The target is a DUF1249 domain-containing protein from Halieaceae.

Target sequence: MNAIAQPAAIALYQALCPQQLAALELDGWRSIQPGRSGEKYCLLKLEQRYAEMIARQWLVPRYGAGYVVQLILPRSRICQYQLETVAYEEHLEYRVPGCQLDSLGPALTTEARLVSAFRVQHGYSVAPGGRPLAGLMG

Starting nanobody, numbered sequentially: QLQLVESGGGLVQAGGSLRLSCTASGSTDRMGWFRQGPGKEREFVAVIQWDGGKTYYVDSVKGRFTISRDNAKNTLYLQMNSLKSEDTAVYYCAADSPGEDGILYWGKGTRVTVSS

Predicted complex (target, then binder):
Amino acid sequence: MNAIAQPAAIALYQALCPQQLAALELDGWRSIQPGRSGEKYCLLKLEQRYAEMIARQWLVPRYGAGYVVQLILPRSRICQYQLETVAYEEHLEYRVPGCQLDSLGPALTTEARLVSAFRVQHGYSVAPGGRPLAGLMG
Amino acid sequence: QLQLVESGGGLVQAGGSLRLSCTASGSTDRMGWFRQGPGKEREFVAVIQWDGGKTYYVDSVKGRFTISRDNAKNTLYLQMNSLKSEDTAVYYCAADSPGEDGILYWGKGTRVTVSS
Repeated sequence: MNAIAQPAAIALYQALCPQQLAALELDGWRSIQPGRSGEKYCLLKLEQRYAEMIARQWLVPRYGAGYVVQLILPRSRICQYQLETVAYEEHLEYRVPGCQLDSLGPALTTEARLVSAFRVQHGYSVAPGGRPLAGLMG
Repeated sequence: QLQLVESGGGLVQAGGSLRLSCTASGSTDRMGWFRQGPGKEREFVAVIQWDGGKTYYVDSVKGRFTISRDNAKNTLYLQMNSLKSEDTAVYYCAADSPGEDGILYWGKGTRVTVSS
């Protein structure tokens, strides 16, 4: 008799700059993108809204746009990494060493999926009102 | 791992001022402030580039808050003037570090309470 199991796959969210999104598109949406400057860690967020806050409010001012992709991974492949509570309990993320992304990316159960896009409106301002642009593809 | 330590929070009456500080344990690229009010999601407040040139603020604090940094001390500041009750929140320092572009580090926060 099997014990009650947690879901075999988990949805995680990554905030990406335009260059990272372009690289993901070129490889057919089948990778987990490293940071632009060879980041030591990739931070995969459990909550879409947290990734959207980073994309909208941290990435847009620097890069002109920010994006969120959904990554579906087997729980067995992600649970080995350090789960961090970032300053407050609802802001959970897995910290994945950048050198392990090539081995983790093939474990995606489906292609990565773009779920949010944000861009600057009239200069350096973040999107007014902070509303996500869900469903916008570009 | 970069560590960020905030200080300067406290209780202040509406119309008053506070200055928050955040000391980083190492070199940073961008630094900024976010805040989380009671029952609300964390929201962006302000960001400043490492060279101190470009700053960005959420509309609700423009003209009242000033972000600045002292790179020699690895310290970020937020001068908050004309405080309102809706500014009540835990304020979090956030940073990138050189060579880790796109990584966001957070402090543990400092509480600001604005009484009416």

All structures and binding effects here are computed, and none has been tested by experiment.

## Mutant 1: G102V and I103S

The binder's Gly102 has no stable partner, while Ile103 rests against target Glu39. What do G102V and I103S do?

Prediction: Affinity is expected to stay about the same, so the starting design remains the baseline. Val102 packs against target Leu59, and both its backbone and Ser103 hydrogen-bond to Glu39. Packing lost elsewhere may offset these gains.

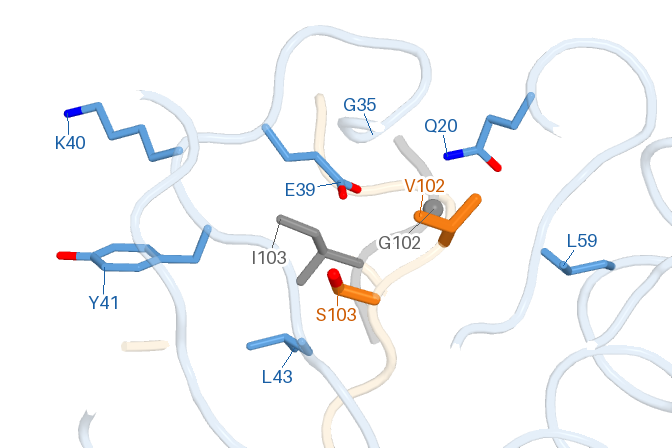
G102V and I103S near target Glu39 and Leu59, with old side chains gray, new ones orange and target residues blue. Throughout, dashed lines are the polar contacts of just the one model drawn; the text goes by what most predictions agree on, which may be fewer bonds.

## Mutant 2: D96E and G99L

Binder Asp96 packs against and hydrogen-bonds to target Trp58, and forms a salt bridge with Arg62. Gly99 grazes target Ser37. What follows from D96E and G99L?

Prediction: The mutant ranks far worse. It has no reliable modeled pose, so contacts cannot explain why.

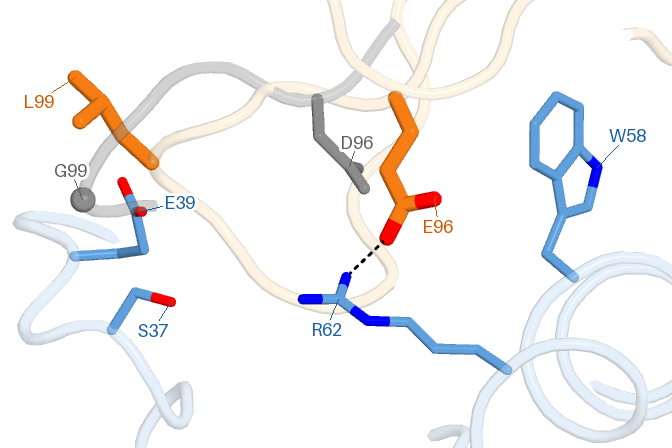
D96E and G99L with target Ser37, Trp58 and Arg62.

## Mutant 3: Q49E and G102V

Neither Gln49 nor Gly102 of the binder holds a steady contact. How do Q49E and G102V fare?

Prediction: Predicted affinity increases, making this the baseline. In a shifted pose, Glu49 forms a salt bridge with target Arg62, and Val102 meets target Leu59. Complementary charge and added hydrophobic packing may both help.

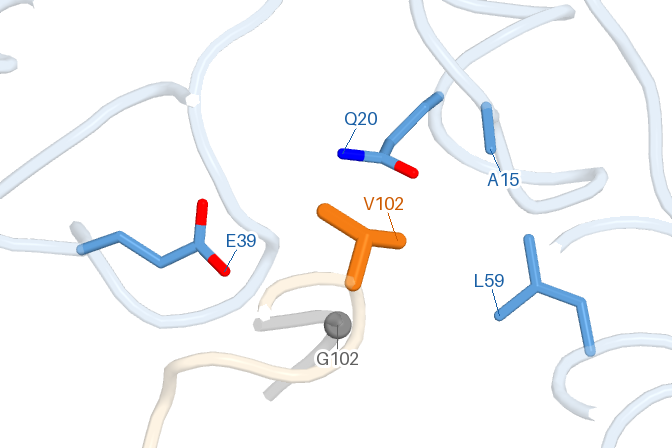
G102V beside target Glu39 and Leu59.

## Mutant 4: R30G, D96I and G99P

Binder Arg30 hydrogen-bonds to the target's Trp58 backbone and lies against Trp58 and the like-charged Arg62. Asp96 also holds Trp58, and Gly99 brushes Ser37. What about R30G, D96I and G99P?

Prediction: Predicted affinity is far lower, with no dependable pose. Isoleucine cannot make aspartate's side-chain hydrogen bonds and proline constrains the backbone, but any of the substitutions could be responsible.

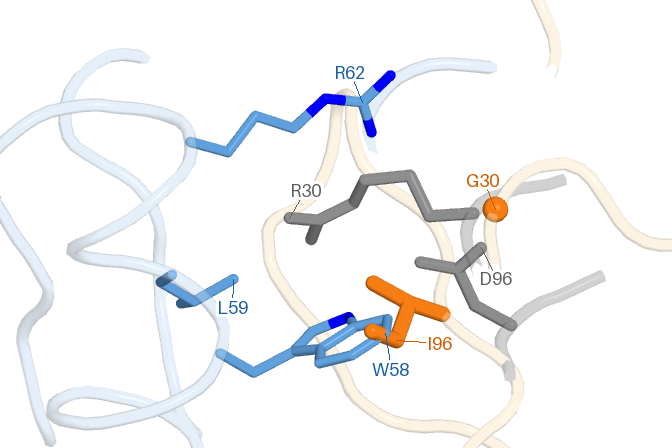
R30G and D96I, overlaid on the baseline pose, near target Trp58 and Arg62.

## Mutant 5: D96E and D101S

Binder Asp96 contacts target Trp58. Asp101 forms salt bridges with target Arg36 and Arg62 and hydrogen bonds with Trp58 and Tyr63. What happens with D96E and D101S?

Prediction: The pair is expected to reduce affinity sharply. Glu96 keeps Trp58 and gains a bridge to Arg62, but Ser101 has no lasting contact. Losing Asp101's polar network is the likelier cause.

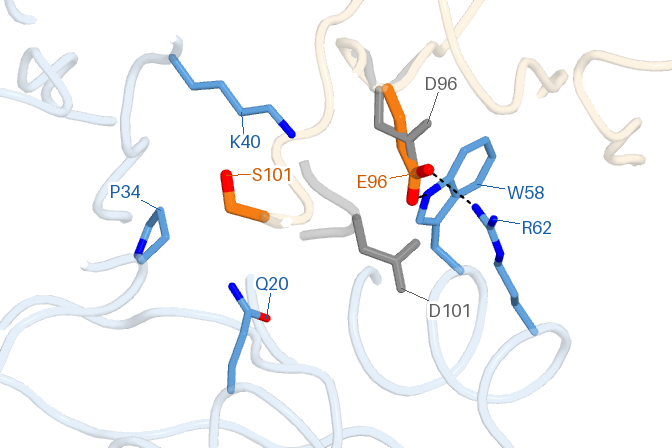
D101S and D96E near target Trp58 and Arg62, with the old binder overlaid on the new pose.

## Mutant 6: D29R and G99L

Binder Asp29 pairs with target Arg62, and Gly99 skims target Ser37. Where do D29R and G99L lead?

Prediction: Predicted affinity decreases steeply, and the pose is uncertain. Reversing the charge at 29 would remove a salt bridge, though G99L, shared with mutant 2, is also a suspect.

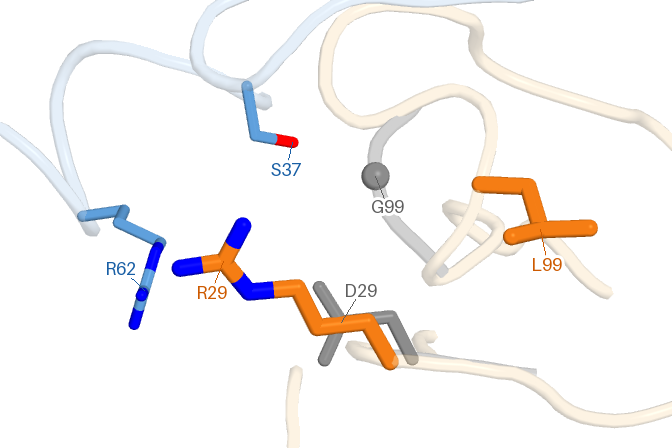
G99L and D29R with target Ser37 and Arg62.

## Mutant 7: R30Y, D96L and V102L

The binder's Arg30 and Asp96 hydrogen-bond to target Trp58, while Val102 touches target Leu59. How do the more hydrophobic R30Y, D96L and V102L compare?

Prediction: This mutant ranks far worse, and no convincing pose emerges. As in mutant 4, removing polar groups around Trp58 may be costly.

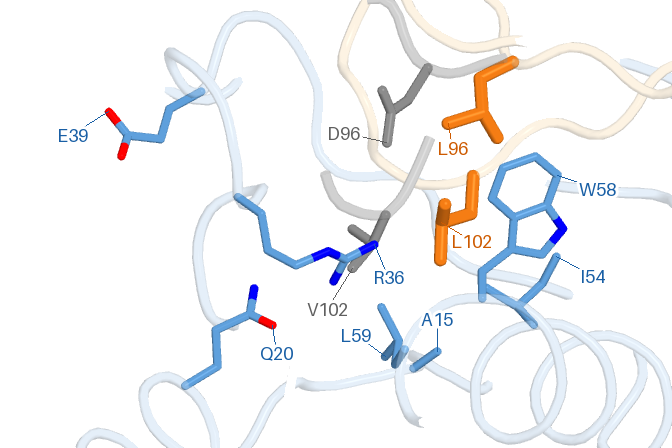
V102L and D96L near target Ile54, Trp58 and Leu59.

## Mutant 8: D96E and I103S

Binder Asp96 sits against target Trp58, and Ile103 against target Tyr41 and Leu43. What is the effect of D96E with I103S?

Prediction: Predicted affinity is lower. Glu96 preserves the Trp58 contacts, but Ser103 keeps only Leu43, and binder Asp101 loses its bridge to Arg62. In this pose, those losses seem to go uncompensated.

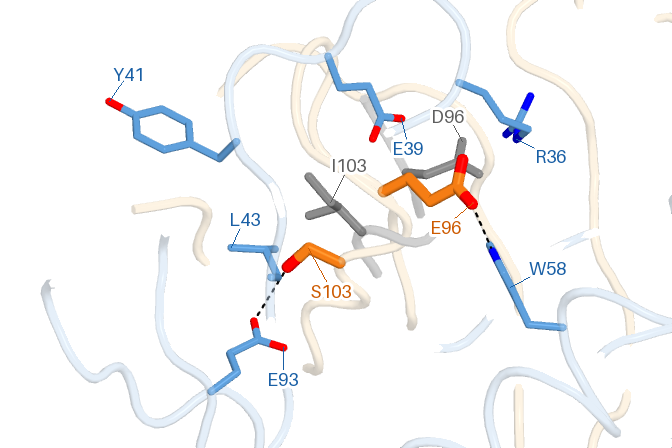
I103S and D96E with target Tyr41, Leu43 and Trp58.

## Mutant 9: E49W and G99Y

Binder Glu49 forms a salt bridge with target Arg62, while Gly99 just reaches target Ser37. What do the aromatic substitutions E49W and G99Y bring?

Prediction: They are expected to reduce affinity greatly. Trp49 finds no stable partner, and Tyr99 only brushes the target loop from Arg36 to Glu39. The binder appears to trade a charge pair for bulk that packs poorly.

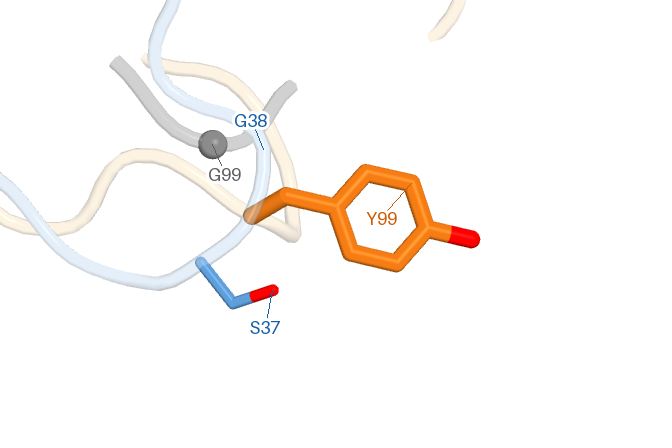
G99Y beside target Ser37 and Gly38.

## Mutant 10: G99D and D101S

Binder Gly99 lightly touches target Ser37, while Asp101 engages target Arg36, Trp58, Arg62 and Tyr63. What if G99D and D101S move the negative charge along the loop?

Prediction: Predicted affinity is much lower. The pose shifts, Asp99 hardly reaches target Glu39, and Ser101 hydrogen-bonds to the target's Gly35 backbone. The relocated acid apparently cannot stand in for Asp101.

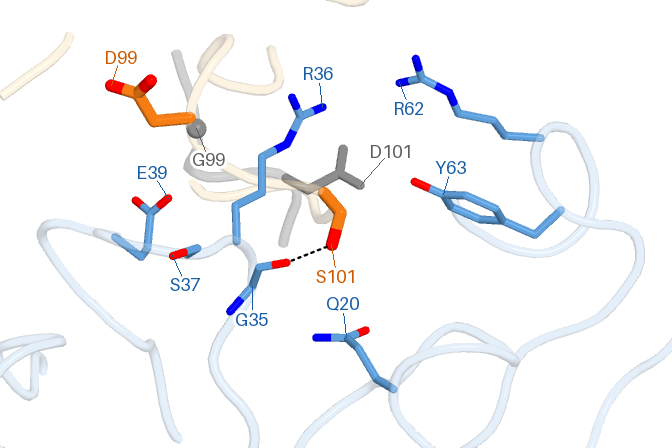
D101S and G99D near target Gly35, Arg36 and Glu39.

## Mutant 11: R30W and G99K

Binder Arg30 leans on target Trp58 and Arg62, and Gly99 grazes target Ser37. How do R30W and G99K rank?

Prediction: The mutant ranks far worse. Without a trustworthy pose the cause is unclear, although a bulky ring at 30 and lost flexibility at 99 are both plausible.

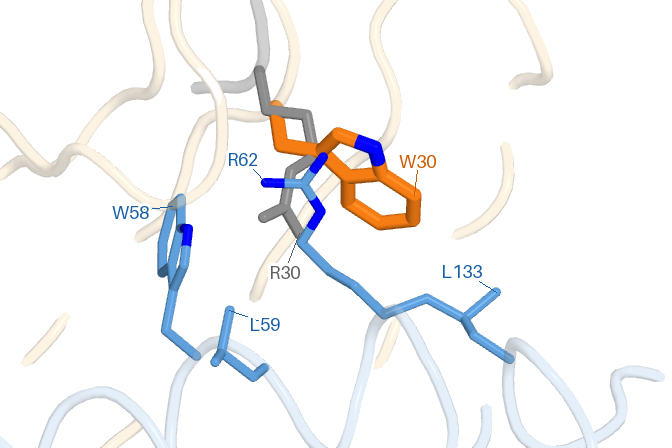
R30W with target Trp58, Leu59 and Arg62.

## Mutant 12: D29T and R30K

Binder Asp29 pairs with target Arg62, and Arg30 hydrogen-bonds to the target's Trp58 backbone. What comes of D29T and R30K?

Prediction: Predicted affinity decreases sharply, leaving no reliable pose. Keeping a positive charge near Arg62 while removing the neighboring acid may leave repulsion unbalanced.

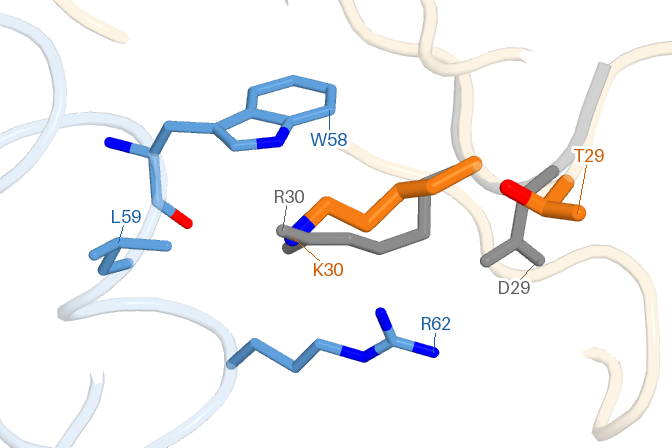
R30K and D29T, overlaid on the baseline pose, near target Trp58 and Arg62.

## Mutant 13: D29R, R30A and I103S

Binder Asp29 and Arg30 both contact target Arg62, Arg30 also holds Trp58, and Ile103 rests on target Tyr41 and Leu43. What do D29R, R30A and I103S do together?

Prediction: They are expected to enhance affinity, and this mutant becomes the baseline. The pose shifts: Arg29 pairs with target Glu39 despite nearby Arg36, Ala30 packs against Trp58, and Ser103 keeps Leu43 while hydrogen-bonding to target Glu93. Binder Asp96 gains a bridge to Arg62 as Asp101 loses its salt bridges.

Alanine may relieve crowding and repulsion at Arg62. Still, no substitution is isolated, and D29R and I103S both appeared in lower-ranked mutants, so context probably matters.

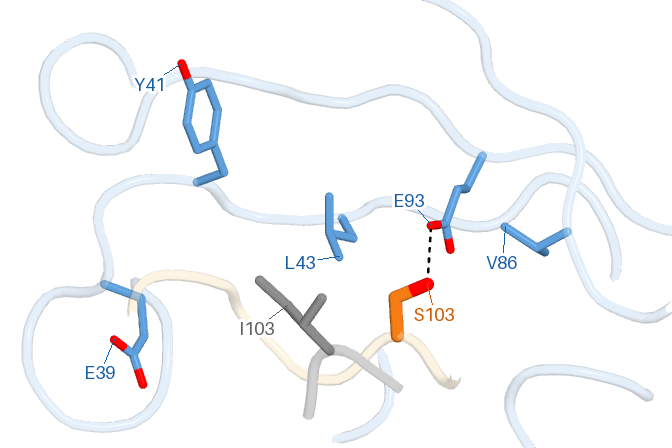
I103S near target Tyr41, Leu43 and Glu93.

## Mutant 14: Y56F and D96E

Binder Tyr56 lies against target Pro61 and Arg62, while Asp96 engages target Trp58 and Arg62. How does this baseline respond to Y56F and D96E?

Prediction: Predicted affinity is far higher, and both substitutions join the baseline. Phe56 keeps the same packing. Glu96 retains its partners and adds a salt bridge to target Arg36, as does binder Asp101, although Arg29 loses Glu39.

Glutamate's extra reach may suit the shifted pose, since earlier mutants carrying D96E ranked worse or far worse. A contribution from Y56F cannot be excluded.

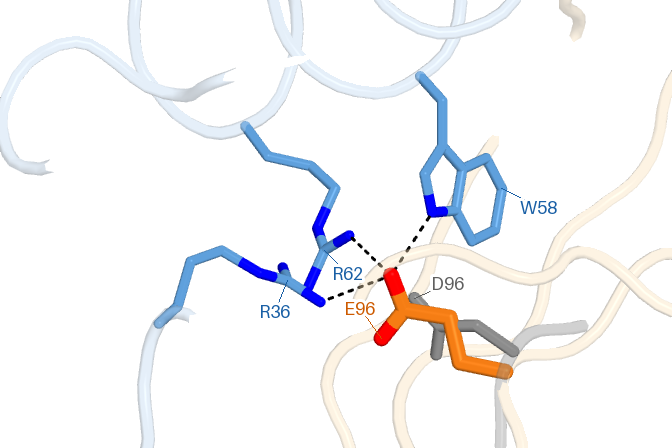
D96E with target Arg36, Trp58 and Arg62.

## Mutant 15: G32P and E100L

Binder Gly32 scarcely meets target Trp58. Glu100 packs against target Tyr41 and Leu43 and pairs with Arg95. What changes with G32P and E100L?

Prediction: The mutant ranks far worse. In an altered pose, Pro32 packs against Trp58, while Leu100 contacts target Pro34, Glu39, Gly98 and the Tyr41 backbone. The lost Arg95 salt bridge or backbone strain from proline could explain the drop.

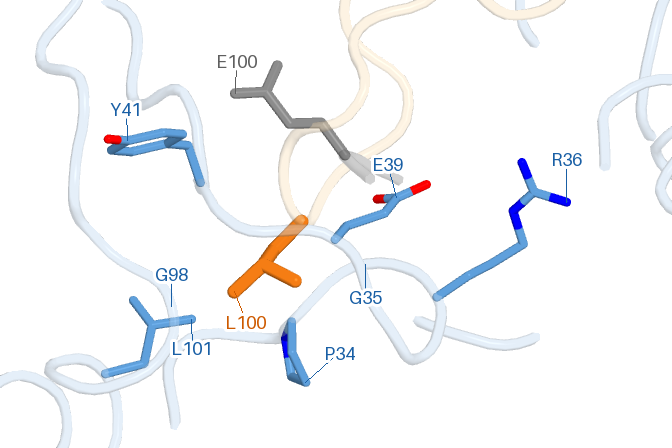
E100L near target Pro34, Glu39 and Tyr41, with the old binder overlaid on the new pose.

## Mutant 16: A30Y, G99R and V102Q

Binder Ala30 touches target Trp58, Gly99 now makes backbone hydrogen bonds with target Lys40 and Tyr41, and Val102 contacts target Lys45 and Ile54. What about A30Y, G99R and V102Q?

Prediction: Predicted affinity decreases greatly. Tyr30 packs against Trp58 and Arg62, Arg99 keeps only the Tyr41 bond, and Gln102 turns to target Gln20 and Leu59. Binder Glu49 loses its bridge to Arg62, and Glu96 its bridge to Arg36, suggesting that the larger side chains disturb the charge network.

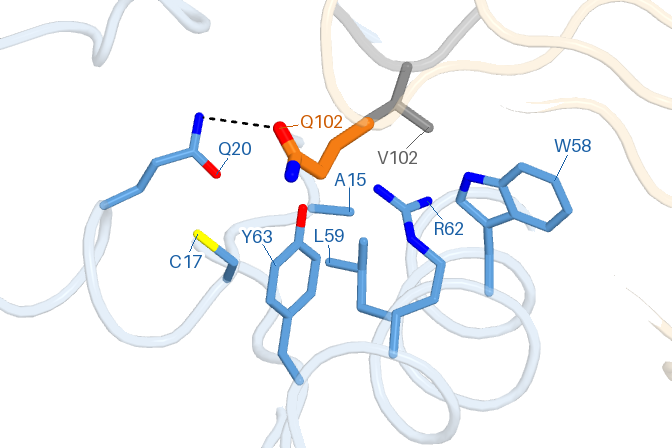
V102Q near target Gln20, Trp58 and Leu59.

## The resulting design

Mutant 14 is the best overall, with predicted affinity far above that of the start. It carries D29R, R30A, Q49E, Y56F, D96E, G102V and I103S.

Final sequence: QLQLVESGGGLVQAGGSLRLSCTASGSTRAMGWFRQGPGKEREFVAVIEWDGGKTFYVDSVKGRFTISRDNAKNTLYLQMNSLKSEDTAVYYCAAESPGEDVSLYWGKGTRVTVSS

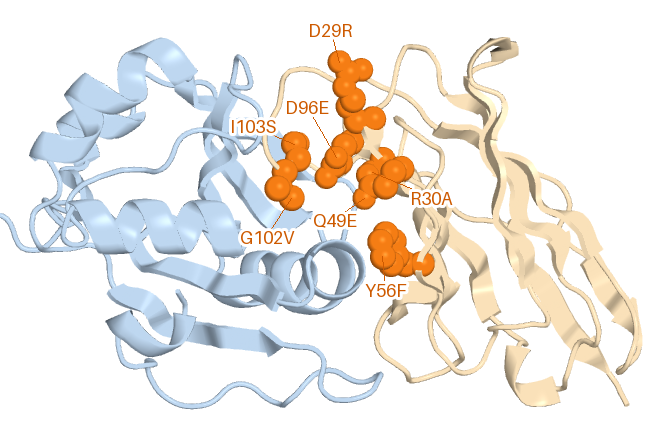
The final complex, with the target pale blue, the binder pale orange and substituted side chains as orange spheres.

## What this target wants

The predictions favor hydrophobic packing around target Trp58, supplied by binder Ala30, Phe34, Val47 and Leu104. Binder Phe44 and Phe56 cover target Pro61, while Trp106 meets target Tyr50 and Met53.

They also favor acids facing the target's arginines: binder Glu49 at Arg62, Glu96 between Arg36 and Arg62, Glu100 at Arg95 and Asp101 at Arg36. Binder residues 99, 101 and 102 add backbone hydrogen bonds along target Lys40 to Lys45, with hydrophobic Val102 against target Ile54 and small, polar Ser103 reaching target Glu93.

Because every mutant combined substitutions, the cautions are inferences. The predictions argue against replacing binder Gly99, putting an aromatic ring at 30 or a hydrophobic residue at 96, and removing the acids at 49, 100 or 101. They favor Arg29, Glu96 and Ser103 only in designs that also have the small Ala30.